Scientist: The target is a bacterial HTH arsR-type domain-containing protein. Its site mixes small alanines with bulky leucines and phenylalanines, mostly on helices, alongside a few charged residues. How does a minibinder cover such an uneven, oily surface?

The target sequence: MTDTTSDADLATWAKALAHPARLAILRTLGARGECVCGEVVEVVGLAQSTVSQHLKVLREAGLIQGTADGPRSCYCLDADALTAVSAHLGAFFDGLDSCCADDCC

The 94-residue starting binder: NHDGGDGGDDDDRQSAFDFAIILILISAGKLRRARRAGASEAELRAMRARARRLARRLARRLSRRRREFLDELFYLLHDRDDPAAAYRYWLRYN

Predicted complex (target, then binder):
């Protein structure tokens, strides 16, 4: 019986997170107080068009927010969303382990 | 439609690959936090072993190339505790 977030929602989040450039972006945002304006490209060290595409993927998955703030774009980590996504993914993985898949139970 | 929620084998295998990567990352973070909080070496070994079993279960239908990638990623993050090396390795894979 499945009574939680759908597997499709989990797959969407996993896909968004399962890329090293996107994790580097999230790490950068977390290290700098959760918001960065105008410098994400420099810190990650990727082409600007590539970083923009990754930011779009993260924003569409609900993991960051992009806000125009004056003359520069700002991107903020959605820490509450990441905590919730991590909890949902953790619960999914915990459910797999309790099925005794490769345990002696 | 076989793509609409459980699609073809390629979509299912890609999802399992993504989940395995995320499991490896999340469990490595849990291990690091547990170590910082003073968990015993026995507890840390148990956590690592559990994560390895789950990652390998998720990966069992994946290609040899993907299974080898996941094993190395796991080694770099859990055994070596070297996230910089892990991310460089992962970038090269893509």
């Amino acid at each position: 019986m499945t009574d939680t977030t759908s597997d499709a929602d989990l797959a969407t989040w996993a896909k968004a997170l399962a890329h090293p450039a996107r994790l580097a972006i999230l790490r950068t945002l977390g290290a700098r107080g959760e918001c960065v304006c105008g410098e994400v490209v420099e810190v990650v060290g990727l082409a600007q068009s590539t970083v923009s595409q990754h930011l779009k993927v993260l924003r569409e998955a609900g993991l960051i927010q992009g806000t125009a703030d004056g003359p520069r774009s700002c991107y903020c980590l959605d820490a509450d969303a990441l905590t919730a996504v991590s909890a949902h993914l953790g619960a999914f993985f915990d459910g797999l382990d309790s099925c005794c898949a490769d345990d002696c139970c | 439609n076989h793509d609409g929620g459980d699609g073809g084998d390629d979509d299912d295998r890609q999802s399992a690959f993504d989940f395995a990567i995320i499991l490896i990352l999340i469990s490595a973070g849990k291990l690091r936090r547990a170590r910082r909080a003073g968990a015993s070496e026995a507890e840390l070994r148990a956590m690592r072993a559990r994560a390895r079993r789950l990652a390998r279960r998720l990966a069992r239908r994946l290609s040899r190339r993907r299974r080898e990638f996941l094993d190395e990623l796991f080694y770099l993050l859990h055994d070596r505790d070297d996230p910089a090396a892990a991310y460089r390795y992962w970038l090269r894979y893509n």

Colleague: We can compare each variant with the parent, meaning the best design so far. All structures and binding changes here are computational predictions, not experimental observations.

Scientist: Binder I22, in helix 1, touches target A14, L17, A18, L89 and F93. What does I22Q do?

Colleague: It is expected to hurt badly. No reliable bound arrangement emerges, probably because a polar amide gives up water without finding hydrogen-bond partners among these nonpolar side chains.

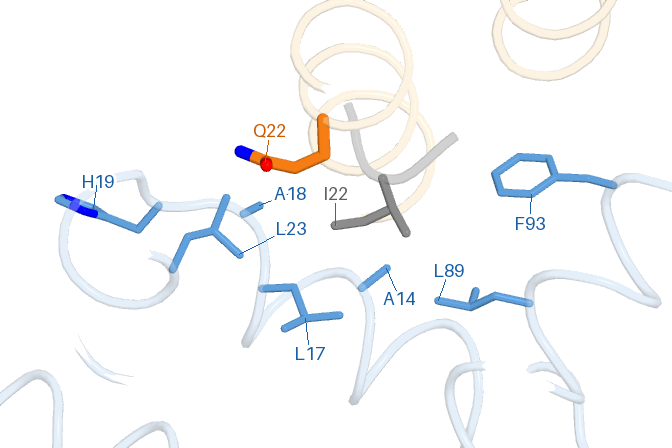
I22Q, with the old side chain gray, the new one orange, and target residues including A14, L17 and F93 blue. These views use one predicted model apiece and draw its polar contacts as dashes; the text counts only contacts that most of the models share.

Scientist: In helix 4, binder W90 lies against target A18, H19, P20 and L23. How about W90E?

Colleague: That ranks far lower, and the binder cannot be placed with confidence. A charged carboxylate is presumably a poor replacement for a broad ring covering this patch.

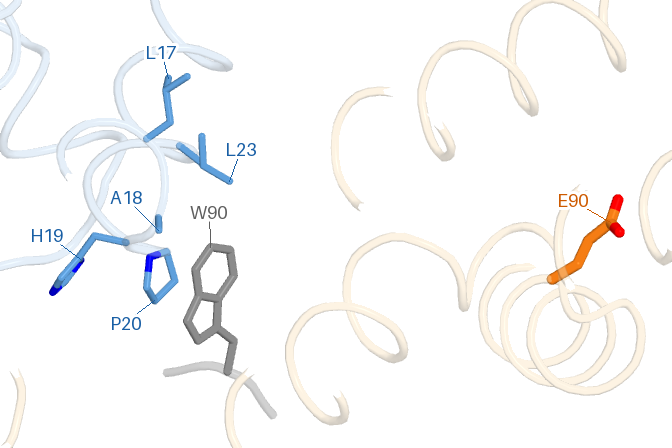
W90E, laid onto the parent's pose, near target A18, H19, P20 and L23.

Scientist: Binder R53, in helix 2, forms a salt bridge with target D97. What happens with R53Y?

Colleague: It is predicted to be tolerated, with no real gain, so the parent stays. The tyrosine meets target C105. Elsewhere, binder I26 gains contact with target F93, binder L58 loses it, and binder R50 loses its bridge to target D94. The R53 bridge appears dispensable.

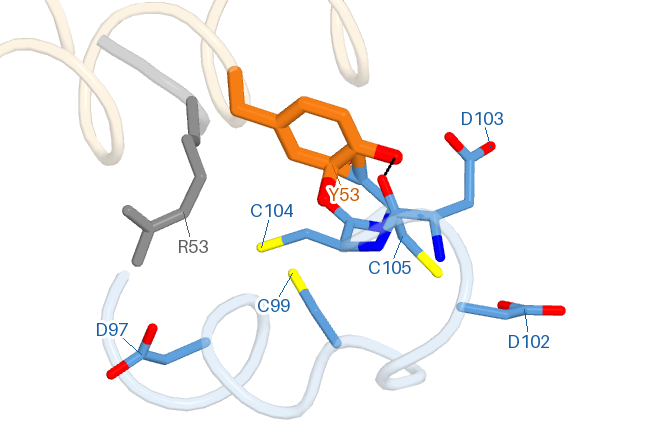
R53Y near target D97 and C105.

Scientist: Back at the tryptophan covering target A18, H19, P20 and L23, what about W90L?

Colleague: It is a much poorer predicted binder, with no dependable pose. Since leucine and glutamate both fare badly, the position likely needs the ring's size and shape as well as its oiliness.

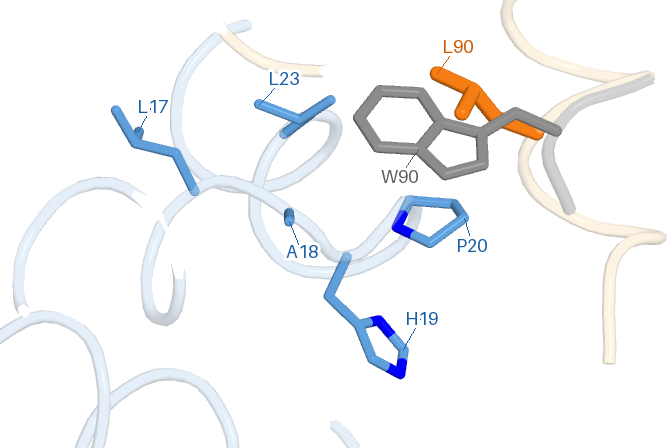
W90L beside target A18, H19, P20 and L23.

Scientist: Binder F19, in helix 1, sits among target L10, A11, A14, L89, F92 and F93. And F19D?

Colleague: That is predicted to be severely damaging, leaving the complex unresolved. Aspartate would remove nonpolar bulk and bury a charge, and either could explain it.

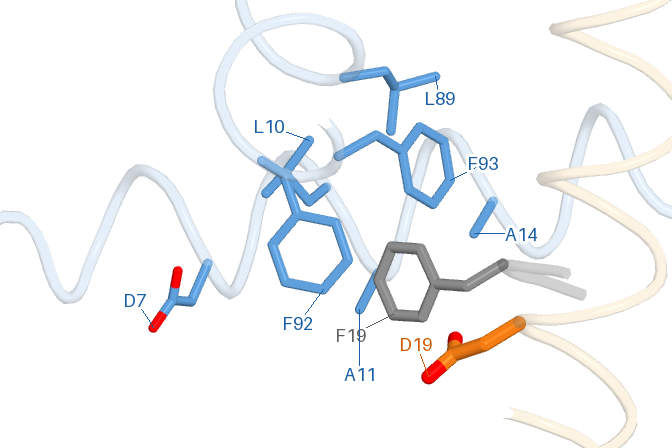
F19D among target L10, A14, F92 and F93.

Scientist: The binder's own L23, also in helix 1, touches target F93. How does L23Y fare?

Colleague: It ranks higher and becomes the parent. Tyrosine keeps the F93 contact and binder I26 joins it there, while binder R50 loses its bridge to target D94. An aromatic ring may fit against that phenylalanine better than leucine does.

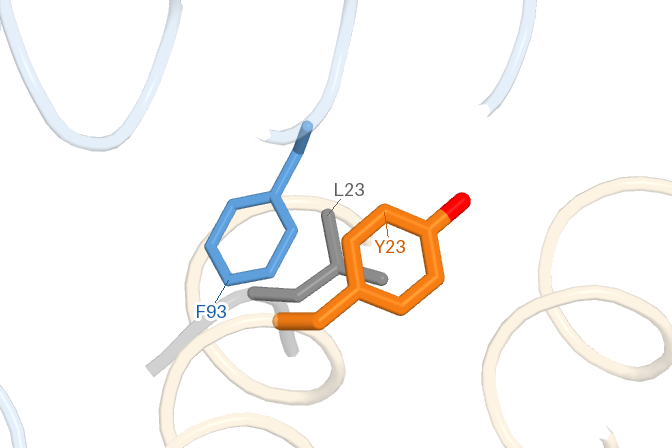
L23Y next to target F93.

Scientist: Binder D18, in helix 1, contacts target A14, K15 and A18, while binder W90 covers the patch around target P20. What about D18I+W90R?

Colleague: The modelled interaction gets much weaker, with no convincing placement. Losing tryptophan could suffice, given the earlier variants, so D18I cannot be judged separately.

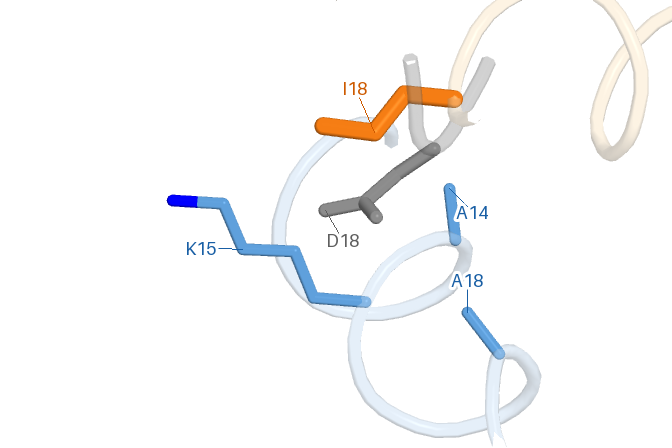
D18I near target A14, K15 and A18.

Scientist: And F19L+W90L? In this parent, the phenylalanine touches target L10, A11, A14, F92 and F93, and the tryptophan keeps its usual patch.

Colleague: The pair ranks far lower and yields no trustworthy complex. W90L was already very damaging in the predictions, so this says little about F19L.

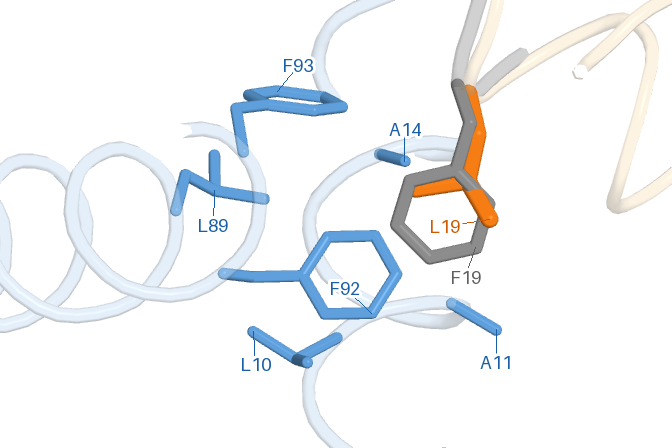
F19L among target L10, A14, F92 and F93.

Scientist: What if that same phenylalanine alone changes, as F19M?

Colleague: The ranking hardly moves, and the parent keeps F19. Methionine reaches target L10, A14, L89, F92 and F93, though not A11. A flexible nonpolar chain can apparently stand in for the ring.

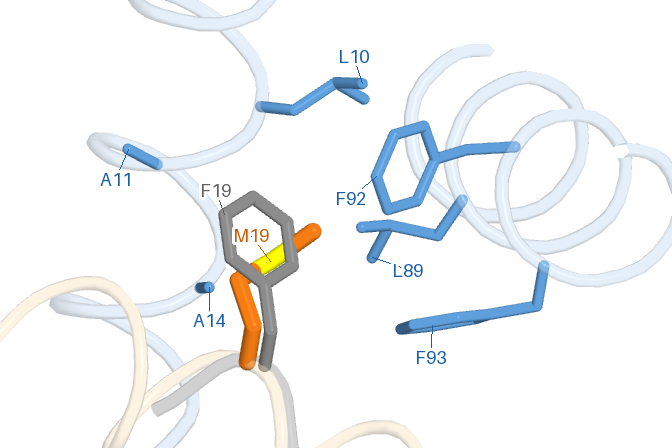
F19M among target L10, L89, F92 and F93.

Scientist: Binder I22 now rests against target A14, L17, A18 and F93. What does I22V do?

Colleague: It is expected to help and is carried forward. Valine keeps those contacts except A18. Losing a contact doesn't itself explain a gain, but a smaller nonpolar residue may let the helix seat more comfortably.

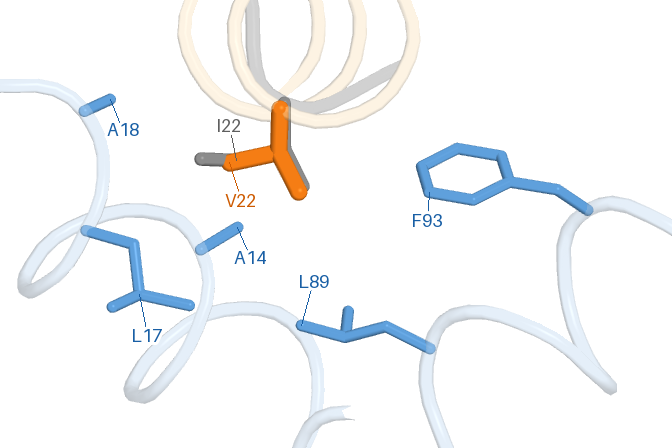
I22V near target A14, L17, A18 and F93.

Scientist: Binder D18 still adjoins target A14, K15 and A18. How about D18Y?

Colleague: That is a poorer predicted binder. Tyrosine has the same neighbours, while binder R50 stops packing against target D97. The ring may be too bulky here.

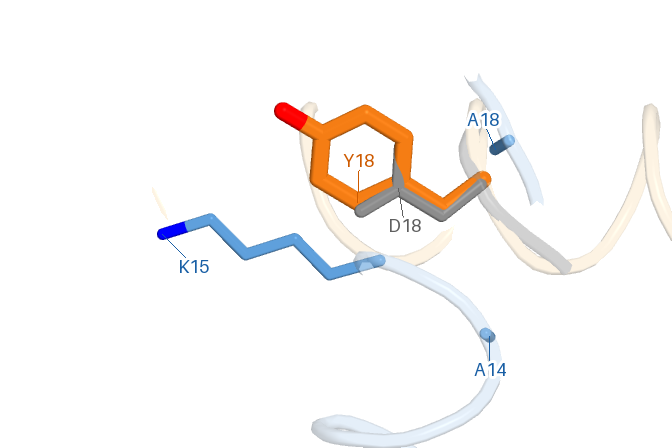
D18Y beside target A14, K15 and A18.

Scientist: Binder Y23 and, from helix 2, L58 both touch target F93. What comes of Y23F+L58V?

Colleague: The modelled interaction gets weaker. Phenylalanine still meets F93, valine makes no lasting target contact, and binder L54 picks up target L96. Valine's shorter reach or the missing hydroxyl could be responsible, and this variant cannot separate them.

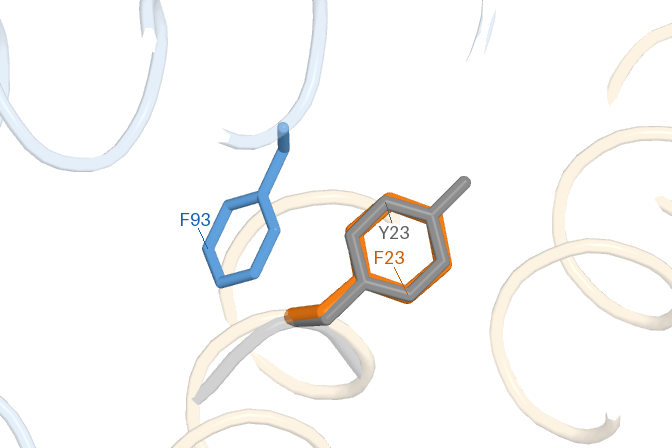
Y23F next to target F93.

Scientist: Binder I21, in helix 1, leans on target A18. And I21L?

Colleague: It is expected to hurt. Leucine retains A18, and binder L54 gains target L96, so the contacts don't explain the drop.

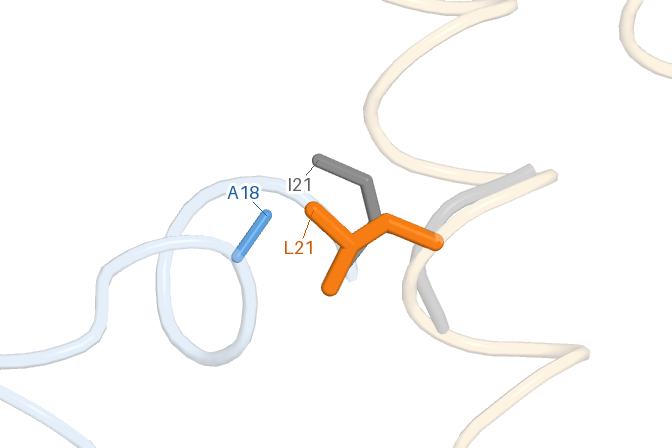
I21L beside target A18.

Scientist: Binder V22 nestles against target A14, L17 and F93. What about V22Y?

Colleague: That ranks far lower, without a credible bound pose. Tyrosine probably overfills the space. Together with glutamine, isoleucine and valine, it suggests a preference for something compact and nonpolar.

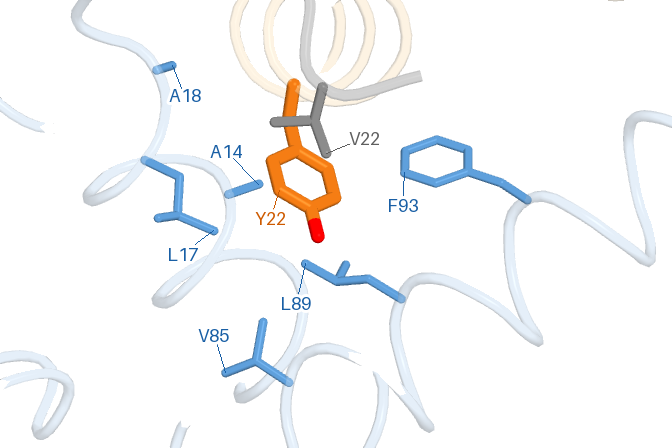
V22Y among target A14, L17, L89 and F93.

Scientist: Returning to the binder's aspartate beside target A14, K15 and A18, what does D18N do?

Colleague: It is predicted to be neutral, so the parent keeps D18. Asparagine preserves those contacts, suggesting that modest size matters more than negative charge, despite the nearby lysine.

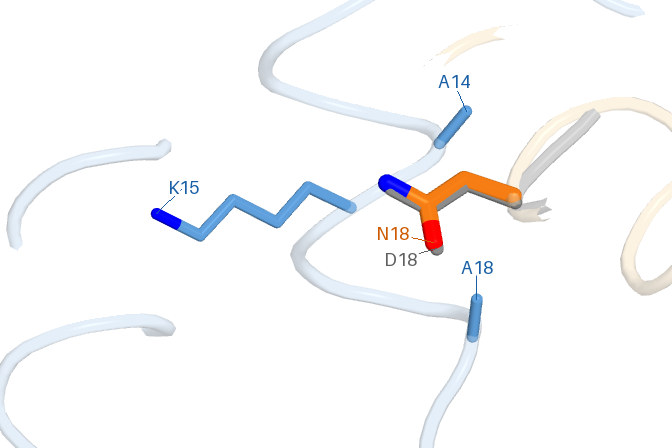
D18N beside target A14, K15 and A18.

Scientist: Binder I26, in helix 1, touches target F93, and binder L91, in helix 4, touches target P20. How does I26M+L91F fare?

Colleague: It is predicted to be advantageous and becomes the parent. Methionine spans target L89 and F93, while phenylalanine reaches target P20, A21 and L46. Both plausibly extend the nonpolar packing, but neither substitution can be credited alone.

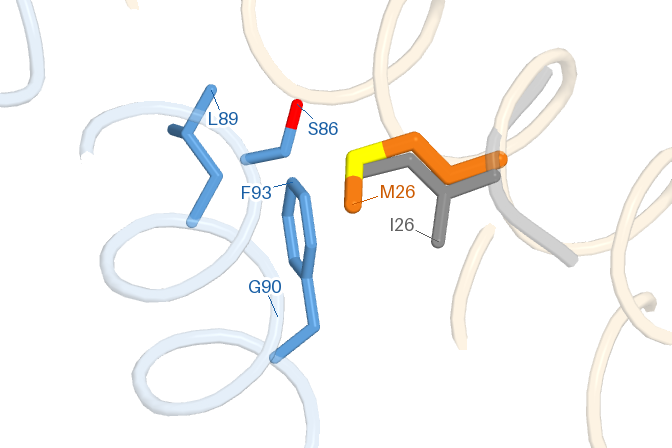
I26M near target S86, L89, G90 and F93.

Scientist: Which design ranks highest overall?

Colleague: The one carrying I22V+L23Y+I26M+L91F. It is a far better predicted binder than the start, with a confidently modelled interface.

Its sequence: NHDGGDGGDDDDRQSAFDFAIVYILMSAGKLRRARRAGASEAELRAMRARARRLARRLARRLSRRRREFLDELFYLLHDRDDPAAAYRYWFRYN

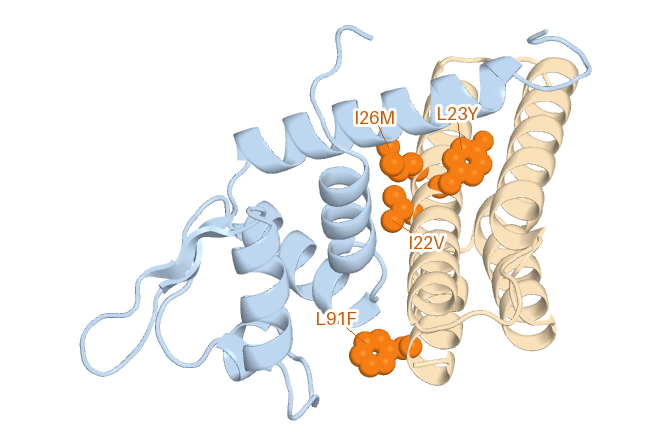
The whole final complex, with the target pale blue, the binder pale orange, and side chains differing from the start as orange spheres.

Scientist: So what does this target want from a binder?

Colleague: The predictions favor a closely fitted, largely nonpolar face on helix 1, against target A14, L17, L89 and F93. On the binder, that means phenylalanine or methionine at 19, compact valine at 22 and tyrosine at 23. Alongside, they favor isoleucine at 21 and a small polar residue at 18.

On helix 4 they favor W90 over target A18, H19, P20 and L23, with binder F91 and M26 supported as a pair. In the modelled helix 2, binder L54 and L58 cover target L96 and F93 respectively, binder R50 bridges to target D97, and binder R57 hydrogen-bonds to the backbone of target L96, though none is varied alone.

The predictions argue most strongly against replacing binder W90, putting aspartate at 19, or placing a polar or bulky residue at 22. They also disfavor D18Y, I21L and Y23F+L58V.